# Reading an interface: a nanobody against a streptococcal GTP cyclohydrolase

The target was a GTP cyclohydrolase from Streptococcus, or possibly a single domain of that enzyme.

Target sequence: MAFQKTKGRYASFGIATSLPPELIDTFWEIIDHYLKGVFPLNSILTFKIIKNNNYLSYEYFDRKAGTRIVFDYKARFDPFYPETVYIVDNSGIETILLPHELN

Its site had three parts: a helical surface bearing T26, I30, H33 and Y34, a loop from G37 to F39, and strands that included S57, Y58 and the stretch from T67 to Y73.

The binder was a nanobody of 123 residues, numbered sequentially along the chain rather than by an antibody convention.

Starting design: QVQLQESGGGLVQAGSSLRLACAATGSVGSLSLMGWYRQAPGKQRGMVAIIWESGSTYYADSVKGRFTISRDNAKNTVYLQMNSLKPEDTATYYCHALEGSGYRIPLKAEEYWGQGTQVTVSS

Backbone model:
Amino acid sequence: MAFQKTKGRYASFGIATSLPPELIDTFWEIIDHYLKGVFPLNSILTFKIIKNNNYLSYEYFDRKAGTRIVFDYKARFDPFYPETVYIVDNSGIETILLPHELN
Amino acid sequence: QVQLQESGGGLVQAGSSLRLACAATGSVGSLSLMGWYRQAPGKQRGMVAIIWESGSTYYADSVKGRFTISRDNAKNTVYLQMNSLKPEDTATYYCHALEGSGYRIPLKAEEYWGQGTQVTVSS
């Protein structure tokens, strides 16, 4: 299972310039508080940032488990935020990435 | 506030069955997720089974085919039917619930834990 032995957490340049720090930190809160220890986590996690009226939500999808969870957050939605975000665990180095940054 | 009360634990022989129940009482709104976790001495607490308000379920690999989780939304009660019990199933079993509706969870939503019920399986 991934995300079990965290050695470091990072955001790509693309993420750091696309999202305010509060929204970046919220991905880690979701993993630590709601996902880790509840679901077996793959090495690549798929999220979307979606509109919820004037606010945003984080949508987590795990194709393997068939799990879809929407986390409502009281921060204003901005259509220029990235829609899809990946979070990758590479041997304890956990990185938030844009889709084109996977390669 | 919500209180979770477990029942149905006990001491049984290997191969036996037990049925756990957990009722949520108090100021119960919608509970999007309910489930069972277990912790043996010296081990970390681990997920056993979870069930969404929709009825969708998820199981730990170690219990698949032996345990069945079910839920009565009208009574805010979750059940765990445990068949073919093994000594390695020995643990304190904790009920867990998360506020929310459907598959939606407000961040910083309240989560609730029961005090635990002991299940001991002797060989």
């Amino acid at each position: 299972m991934a995300f079990q032995k965290t050695k470091g957490r990072y955001a790509s340049f693309g993420i750091a310039t696309s999202l305010p720090p509060e929204l970046i930190d919220t991905f880690w809160e979701i993993i630590d508080h709601y996902l880790k220890g509840v679901f077996p986590l793959n090495s690549i996690l798929t999220f979307k940032i979606i509109k919820n009226n004037n606010y945003l939500s984080y949508e987590y999808f795990d194709r393997k488990a068939g799990t879809r969870i929407v986390f409502d957050y009281k921060a204003r939605f901005d259509p220029f935020y990235p829609e899809t975000v990946y979070i990758v665990d590479n041997s304890g180095i956990e990185t938030i990435l844009l889709p084109h940054e996977l390669n | 506030q919500v209180q979770l009360q477990e029942s149905g634990g006990g001491l049984v022989q290997a191969g036996s069955s037990l049925r756990l129940a957990c009722a949520a009482t108090g100021s119960v709104g919608s509970l999007s997720l309910m489930g069972w976790y277990r912790q043996a001495p010296g081990k970390q607490r681990g997920m056993v089974a979870i069930i969404w308000e929709s009825g969708s379920t998820y199981y730990a690999d170690s219990v698949k085919g032996r345990f069945t989780i079910s839920r009565d939304n009208a009574k805010n009660t979750v059940y765990l039917q445990m068949n073919s019990l093994k000594p390695e199933d020995t643990a304190t079993y904790y009920c867990h619930a998360l506020e929310g509706s459907g598959y939606r969870i407000p961040l910083k939503a309240e989560e609730y834990w029961g005090q635990g019920t002991q299940v001991t399986v002797s060989s």

In this design, binder residues 103 to 107 of CDR3 ran alongside target residues 68 to 73, pairing with them through backbone hydrogen bonds. CDR2 and the binder's framework residue M47 covered the region around target V38 and F39.

Every structure and binding outcome here was computed, and none was measured. Each variant was built on the baseline, the best design up to that point, and compared with it.

## 1. I105W

Under the substitution I105W, interaction with the target was predicted to be disfavoured. In CDR3, I105 had rested against target Y34 and F71 while its backbone bonded to target V70 and D72. With tryptophan, the complex could not be modelled reliably, perhaps because the double ring was too large for that space. The baseline kept isoleucine.

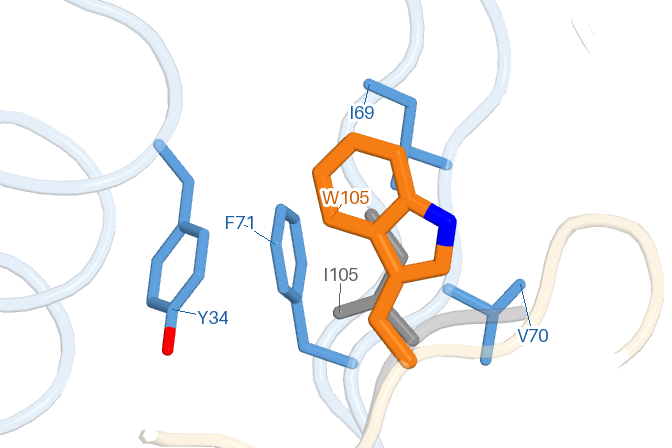
Close-up of I105W with target Y34, I69, V70 and F71, showing the old side chain in gray, the new one in orange and the target's residues in blue. Throughout, dashed lines are the polar contacts of just the one model drawn; the description keeps to bonds found in a majority of the models.

## 2. P106T

Introducing P106T gave tighter predicted binding. Proline and threonine alike only grazed target Y34 and D72, but their CDR3 neighbours gained contacts: L107 with target D72, and K108 with target Y73. Removing the rigid proline ring may have let the loop settle closer to the strand. T106 entered the baseline.

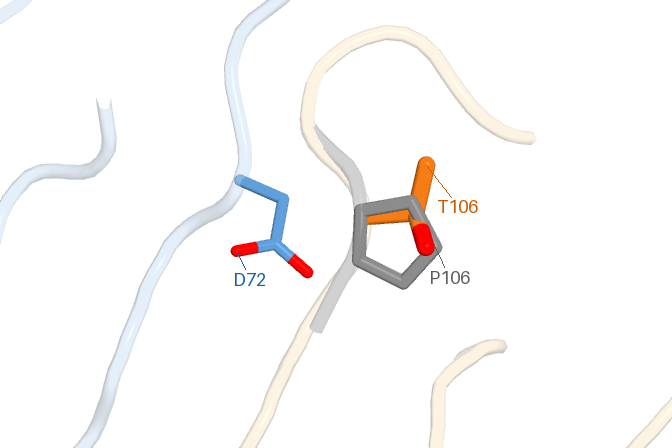
Close-up of P106T with target D72.

## 3. A109R

Carrying A109R, the binder was expected to attach less firmly. Neither residue at this CDR3 position engaged the target consistently, yet binder L107 lost its contact with target Y58. The cost therefore seemed indirect, possibly a shift in the loop to accommodate the long, charged side chain. Alanine stayed.

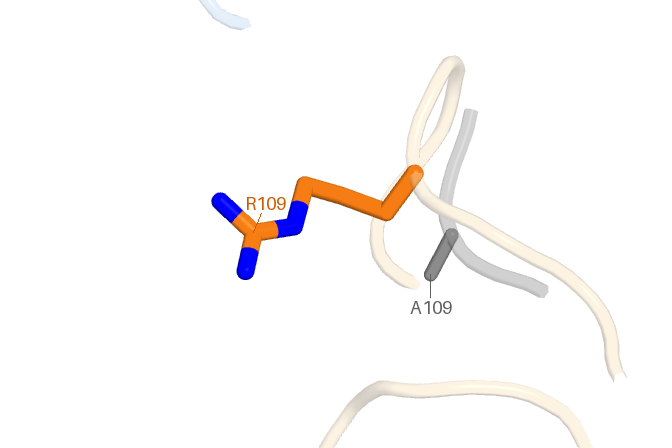
Close-up of A109R, with no target residue near enough to be drawn.

## 4. L33R

With L33R installed, the nanobody was modelled as a superior binder. The CDR1 leucine had made no lasting contact, whereas arginine brushed target Y34, V38 and F39. Its longer reach may have helped, though such light contacts were only a partial explanation. R33 was carried forward.

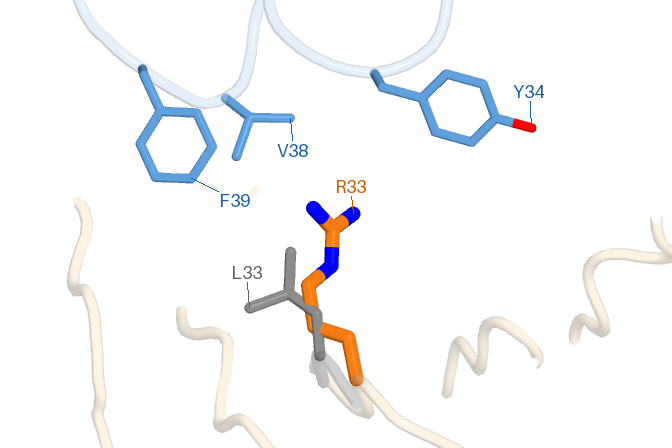
Close-up of L33R with target Y34, V38 and F39.

## 5. Y103N

For Y103N, predicted affinity went up. The CDR3 tyrosine had hydrogen-bonded to target R68 and leaned on both R68 and V70. Asparagine kept only the backbone pairing with V70, so the contacts did not explain the gain. They did suggest that strand pairing here had no need of a large ring. N103 joined the baseline.

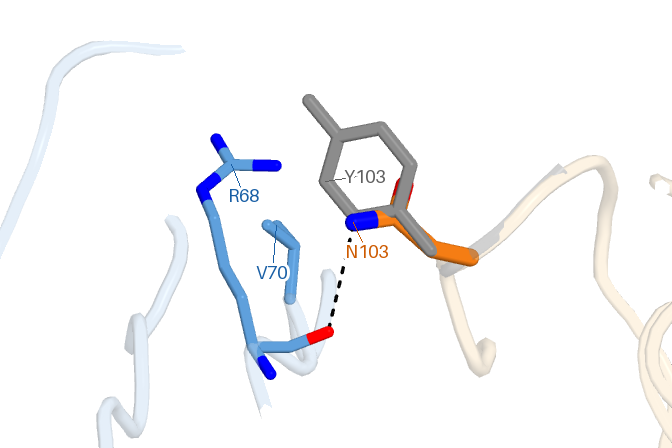
Close-up of Y103N with target R68 and V70.

## 6. I50P

Under the I50P variant, the modelled interaction was strongly disfavoured. I50 in CDR2 had made a hydrophobic contact with target F39, and proline left no trustworthy arrangement of the complex. Proline lacks a backbone NH and restricts the chain's geometry, so it may have distorted the nanobody as well as removing that contact. Isoleucine was retained.

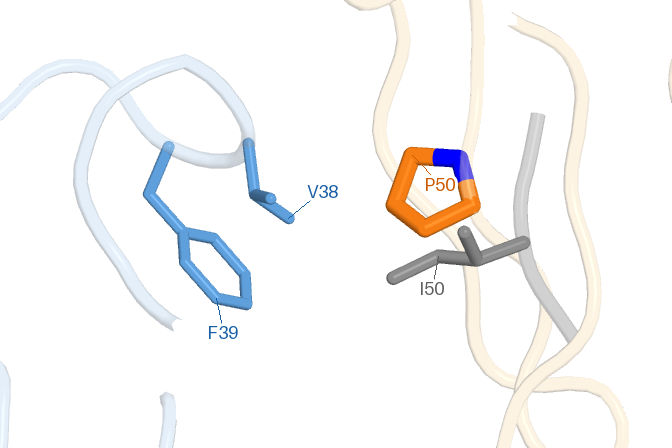
Close-up of I50P with target V38 and F39.

## 7. R33F

Introducing R33F led to much looser predicted binding. Arginine's light contacts with target Y34, V38 and F39 disappeared. In CDR3, L107 also lost target Y58 and K108 lost target E29. A rigid ring apparently fitted poorly where a flexible chain had sat, with effects beyond CDR1. The baseline kept R33.

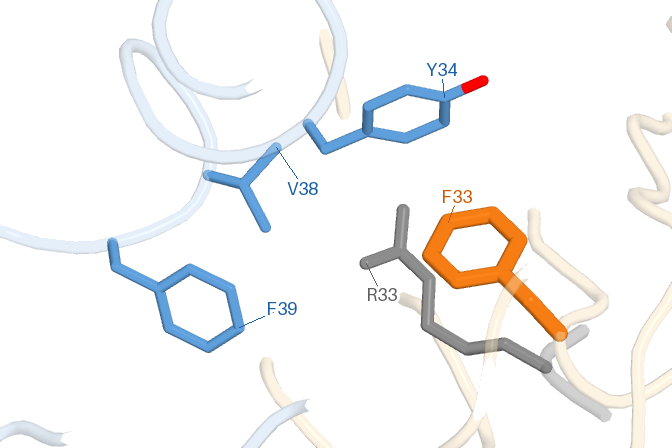
Close-up of R33F with target Y34, V38 and F39.

## 8. R104K

Carrying R104K, the binder was predicted to hold the target less firmly. R104 in CDR3 had formed a salt bridge with target D72 and a hydrogen bond with target S57, while lying against V70. Lysine preserved only the V70 contact. Positive charge alone thus seemed insufficient: arginine's broad guanidinium group can bond in several directions, which probably let it serve both partners. Arginine stayed.

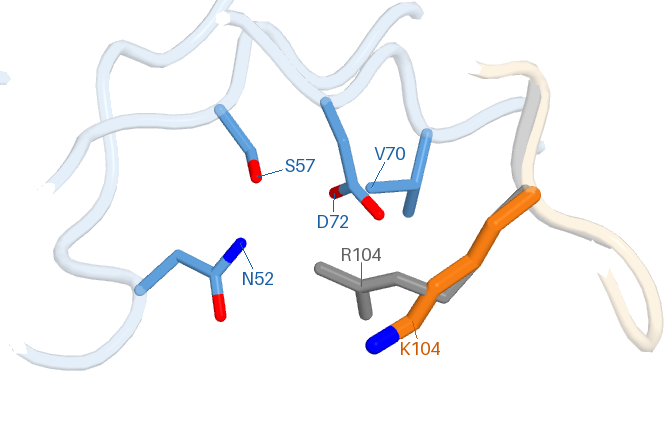
Close-up of R104K with target N52, S57, V70 and D72.

## 9. Y58F and N103G

With Y58F and N103G installed, the design was an inferior binder in the prediction. At binder position 58 in CDR2, phenylalanine kept the contact with target F39 and added P40. Glycine at binder position 103 lost the backbone pairing with target V70 and merely skimmed I69 and V70. A more flexible, less well paired strand was a plausible cause, but neither substitution was tested alone. Both were dropped.

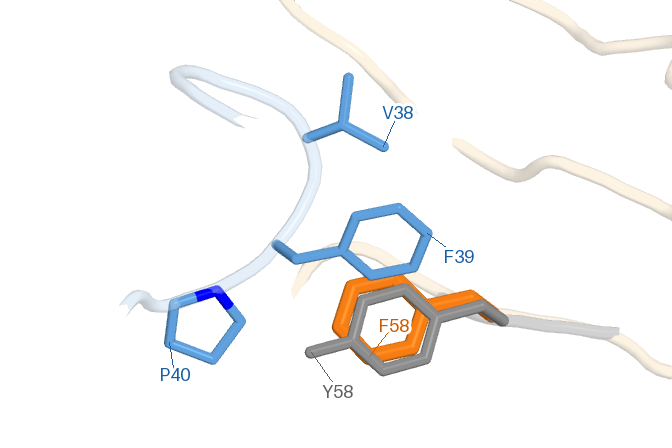
Close-up of the binder's Y58F substitution with target V38, F39 and P40.

## 10. E111D

Predicted affinity rose with E111D. Both acidic residues at this CDR3 position hydrogen-bonded to target H33 and lay against it, so the contacts offered no clear reason. Aspartate, one methylene shorter, may have made the same bond with less loss of freedom. D111 was adopted.

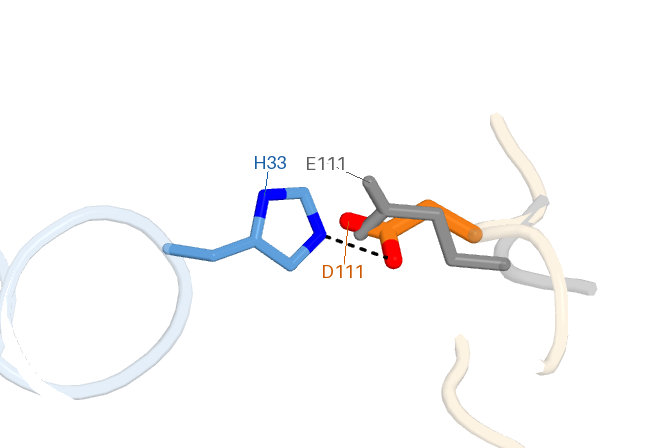
Close-up of E111D with target H33.

## 11. R33M

Under the R33M variant, the predicted interaction was essentially unaffected. Methionine did not maintain arginine's faint contacts with target Y34, V38 and F39, so neither these nor the charge appeared essential. The two residues share a long, flexible, unbranched shape that leucine and phenylalanine lack, and this may have mattered more. R33 remained in the baseline.

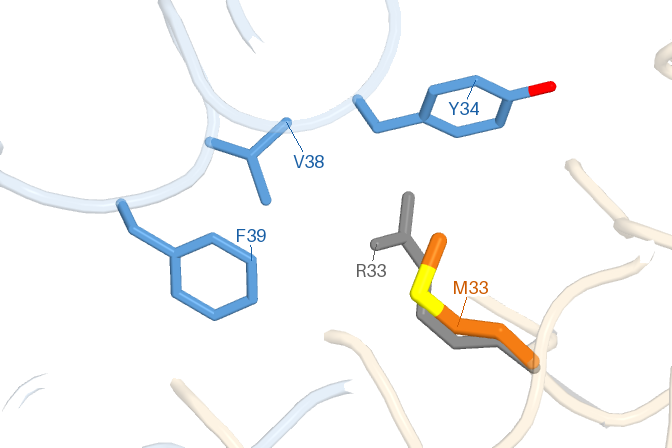
Close-up of R33M with target Y34, V38 and F39.

## 12. W52F and E53Q

Introducing W52F and E53Q together tightened predicted binding. In CDR2, F52 kept tryptophan's contact with target I69 and added target F39, while neither residue at position 53 held on to the target. Binder R33 gained a hydrogen bond to the backbone of target Y34, and both R33 and binder I50 settled against target V38.

The smaller ring may have allowed a closer approach, although removing a negative charge could also have contributed. The credit could not be divided, and both substitutions went forward.

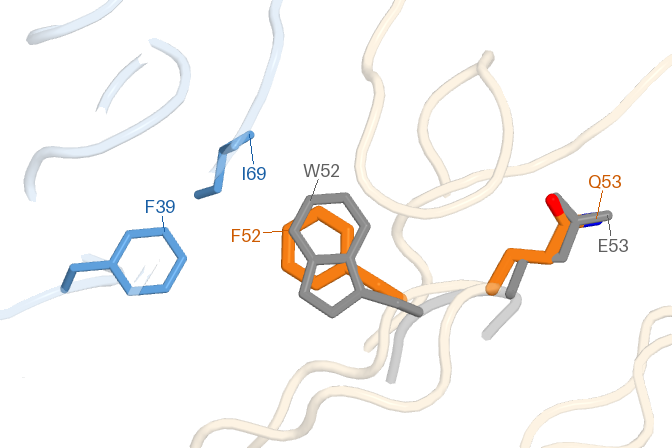
Close-up of W52F and E53Q with target F39 and I69.

## 13. I105Y

Carrying I105Y, the binder was expected to attach far less firmly. Tyrosine preserved isoleucine's contacts with target Y34, I69 and F71, along with the backbone bonds to V70 and D72. The losses came elsewhere: binder R33 left target V38, and binder F52 left target I69. Together with the tryptophan result, this suggested that a large ring here wedged the surfaces apart. I105 was kept.

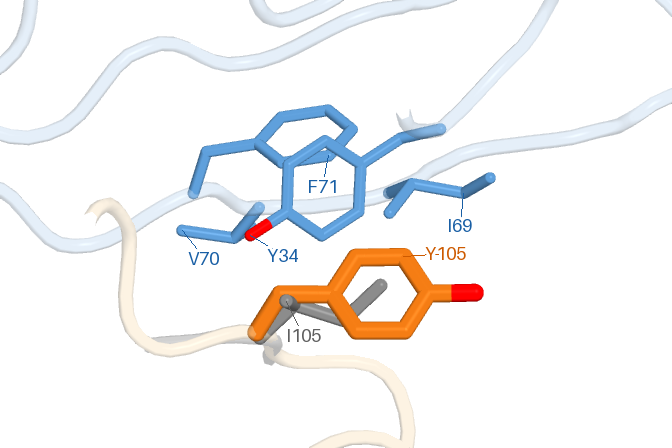
Close-up of I105Y with target Y34, I69, V70 and F71.

## 14. F52Y and L107N

With F52Y and L107N installed, the nanobody was predicted to be a markedly inferior binder, and no dependable model of the complex emerged. Binder F52 had touched target F39 and I69, while binder L107 had nestled among target I30, Y34, Y58, F71, D72 and Y73. Each substitution put a polar group into largely hydrophobic surroundings, so either or both could have been responsible. Neither was kept.

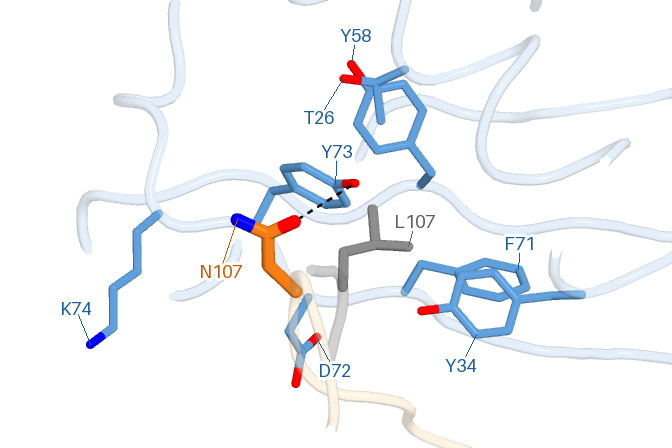
Close-up of L107N with target T26, Y34, Y58, F71, D72, Y73 and K74.

## 15. L107Y

For L107Y, predicted affinity stayed about level. Tyrosine retained target I30, Y34 and Y73 and the backbone bond to D72. It gave up packing against target Y58, F71 and D72, but reached T26 and E29 and hydrogen-bonded to the latter. These gains may have offset the losses, and unlike position 105, this position seemed to have room for a ring. The baseline kept leucine.

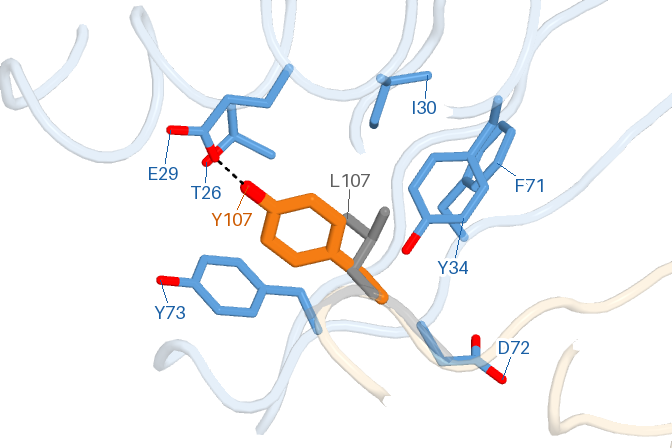
Close-up of L107Y with target T26, E29, I30, Y34, F71, D72 and Y73.

## 16. L98D

Under the L98D variant, the computed interaction was disfavoured. L98 in CDR3 had lain against the ring of target Y34, which aspartate scarcely reached. Binder R33 and I50 also lost target V38, and binder F52 lost target F39. A short, charged side chain was probably a poor partner for the aromatic surface, loosening the neighbouring contacts too. Leucine stayed.

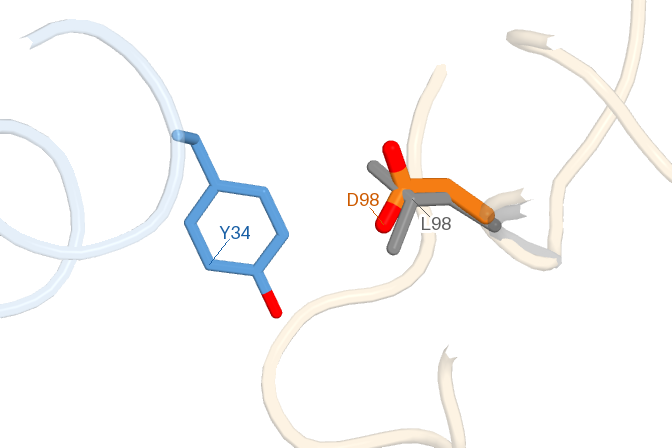
Close-up of L98D with target Y34.

## 17. R33N and I105V

Introducing R33N and I105V gave far looser predicted binding. Asparagine lost arginine's hydrogen bond to the backbone of target Y34 and its contact with V38. Valine kept target Y34, F71 and the strand pairing, but no longer reached I69. Binder I50 and F52 lost target V38 and F39, respectively. Both new side chains may have been too short, though their effects could not be separated. The baseline was unchanged.

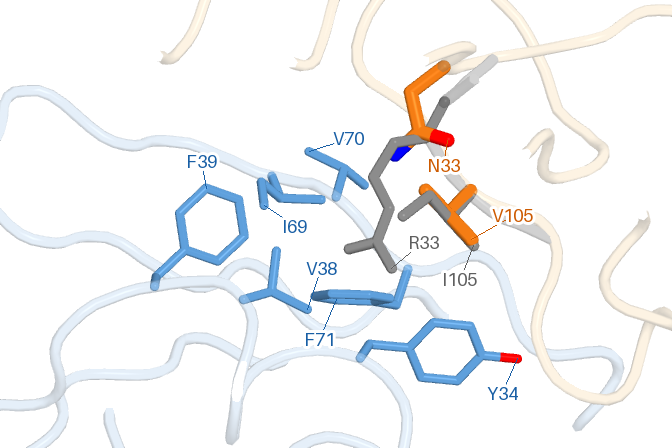
Close-up of I105V and R33N with target Y34, V38, F39, I69, V70 and F71.

## The resulting design

The best design overall was that of variant 12, carrying L33R, W52F, E53Q, Y103N, P106T and E111D. It was predicted to bind far better than the starting design, and its interface was modelled with confidence.

Final design: QVQLQESGGGLVQAGSSLRLACAATGSVGSLSRMGWYRQAPGKQRGMVAIIFQSGSTYYADSVKGRFTISRDNAKNTVYLQMNSLKPEDTATYYCHALEGSGNRITLKAEDYWGQGTQVTVSS

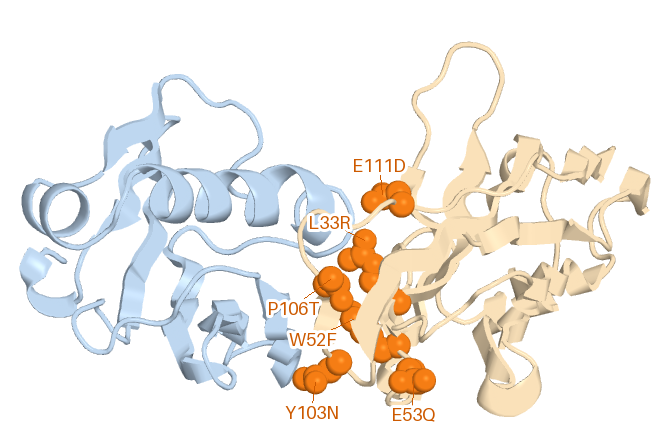
The whole final complex, with the target in pale blue, the binder in pale orange and the side chains that differ from the start as orange spheres.

## What this target wants from a binder

The predictions favoured a CDR3 that paired with the target's strand at V70 and D72, through the backbone of binder positions 103, 105 and 107. Along that stretch they preferred asparagine to tyrosine at 103, threonine to proline at 106, and arginine at 104 to bridge target S57 and D72. Position 105 did best with isoleucine, while 107 accepted leucine or tyrosine.

Around this core, the models favoured leucine at binder position 98 against target Y34, aspartate at 111 against target H33, and a long, flexible side chain such as arginine or methionine at binder position 33. Binder M47, I50, F52 and Y58 supplied a hydrophobic surface for target V38 and F39, with F52 supported only in combination with Q53.

The predictions argued against large rings at binder positions 105 and 33, proline at 50, aspartate at 98, lysine at 104 and arginine at 109. Y58F with N103G, F52Y with L107N, and R33N with I105V were disfavoured as pairs, leaving each member's own effect uncertain.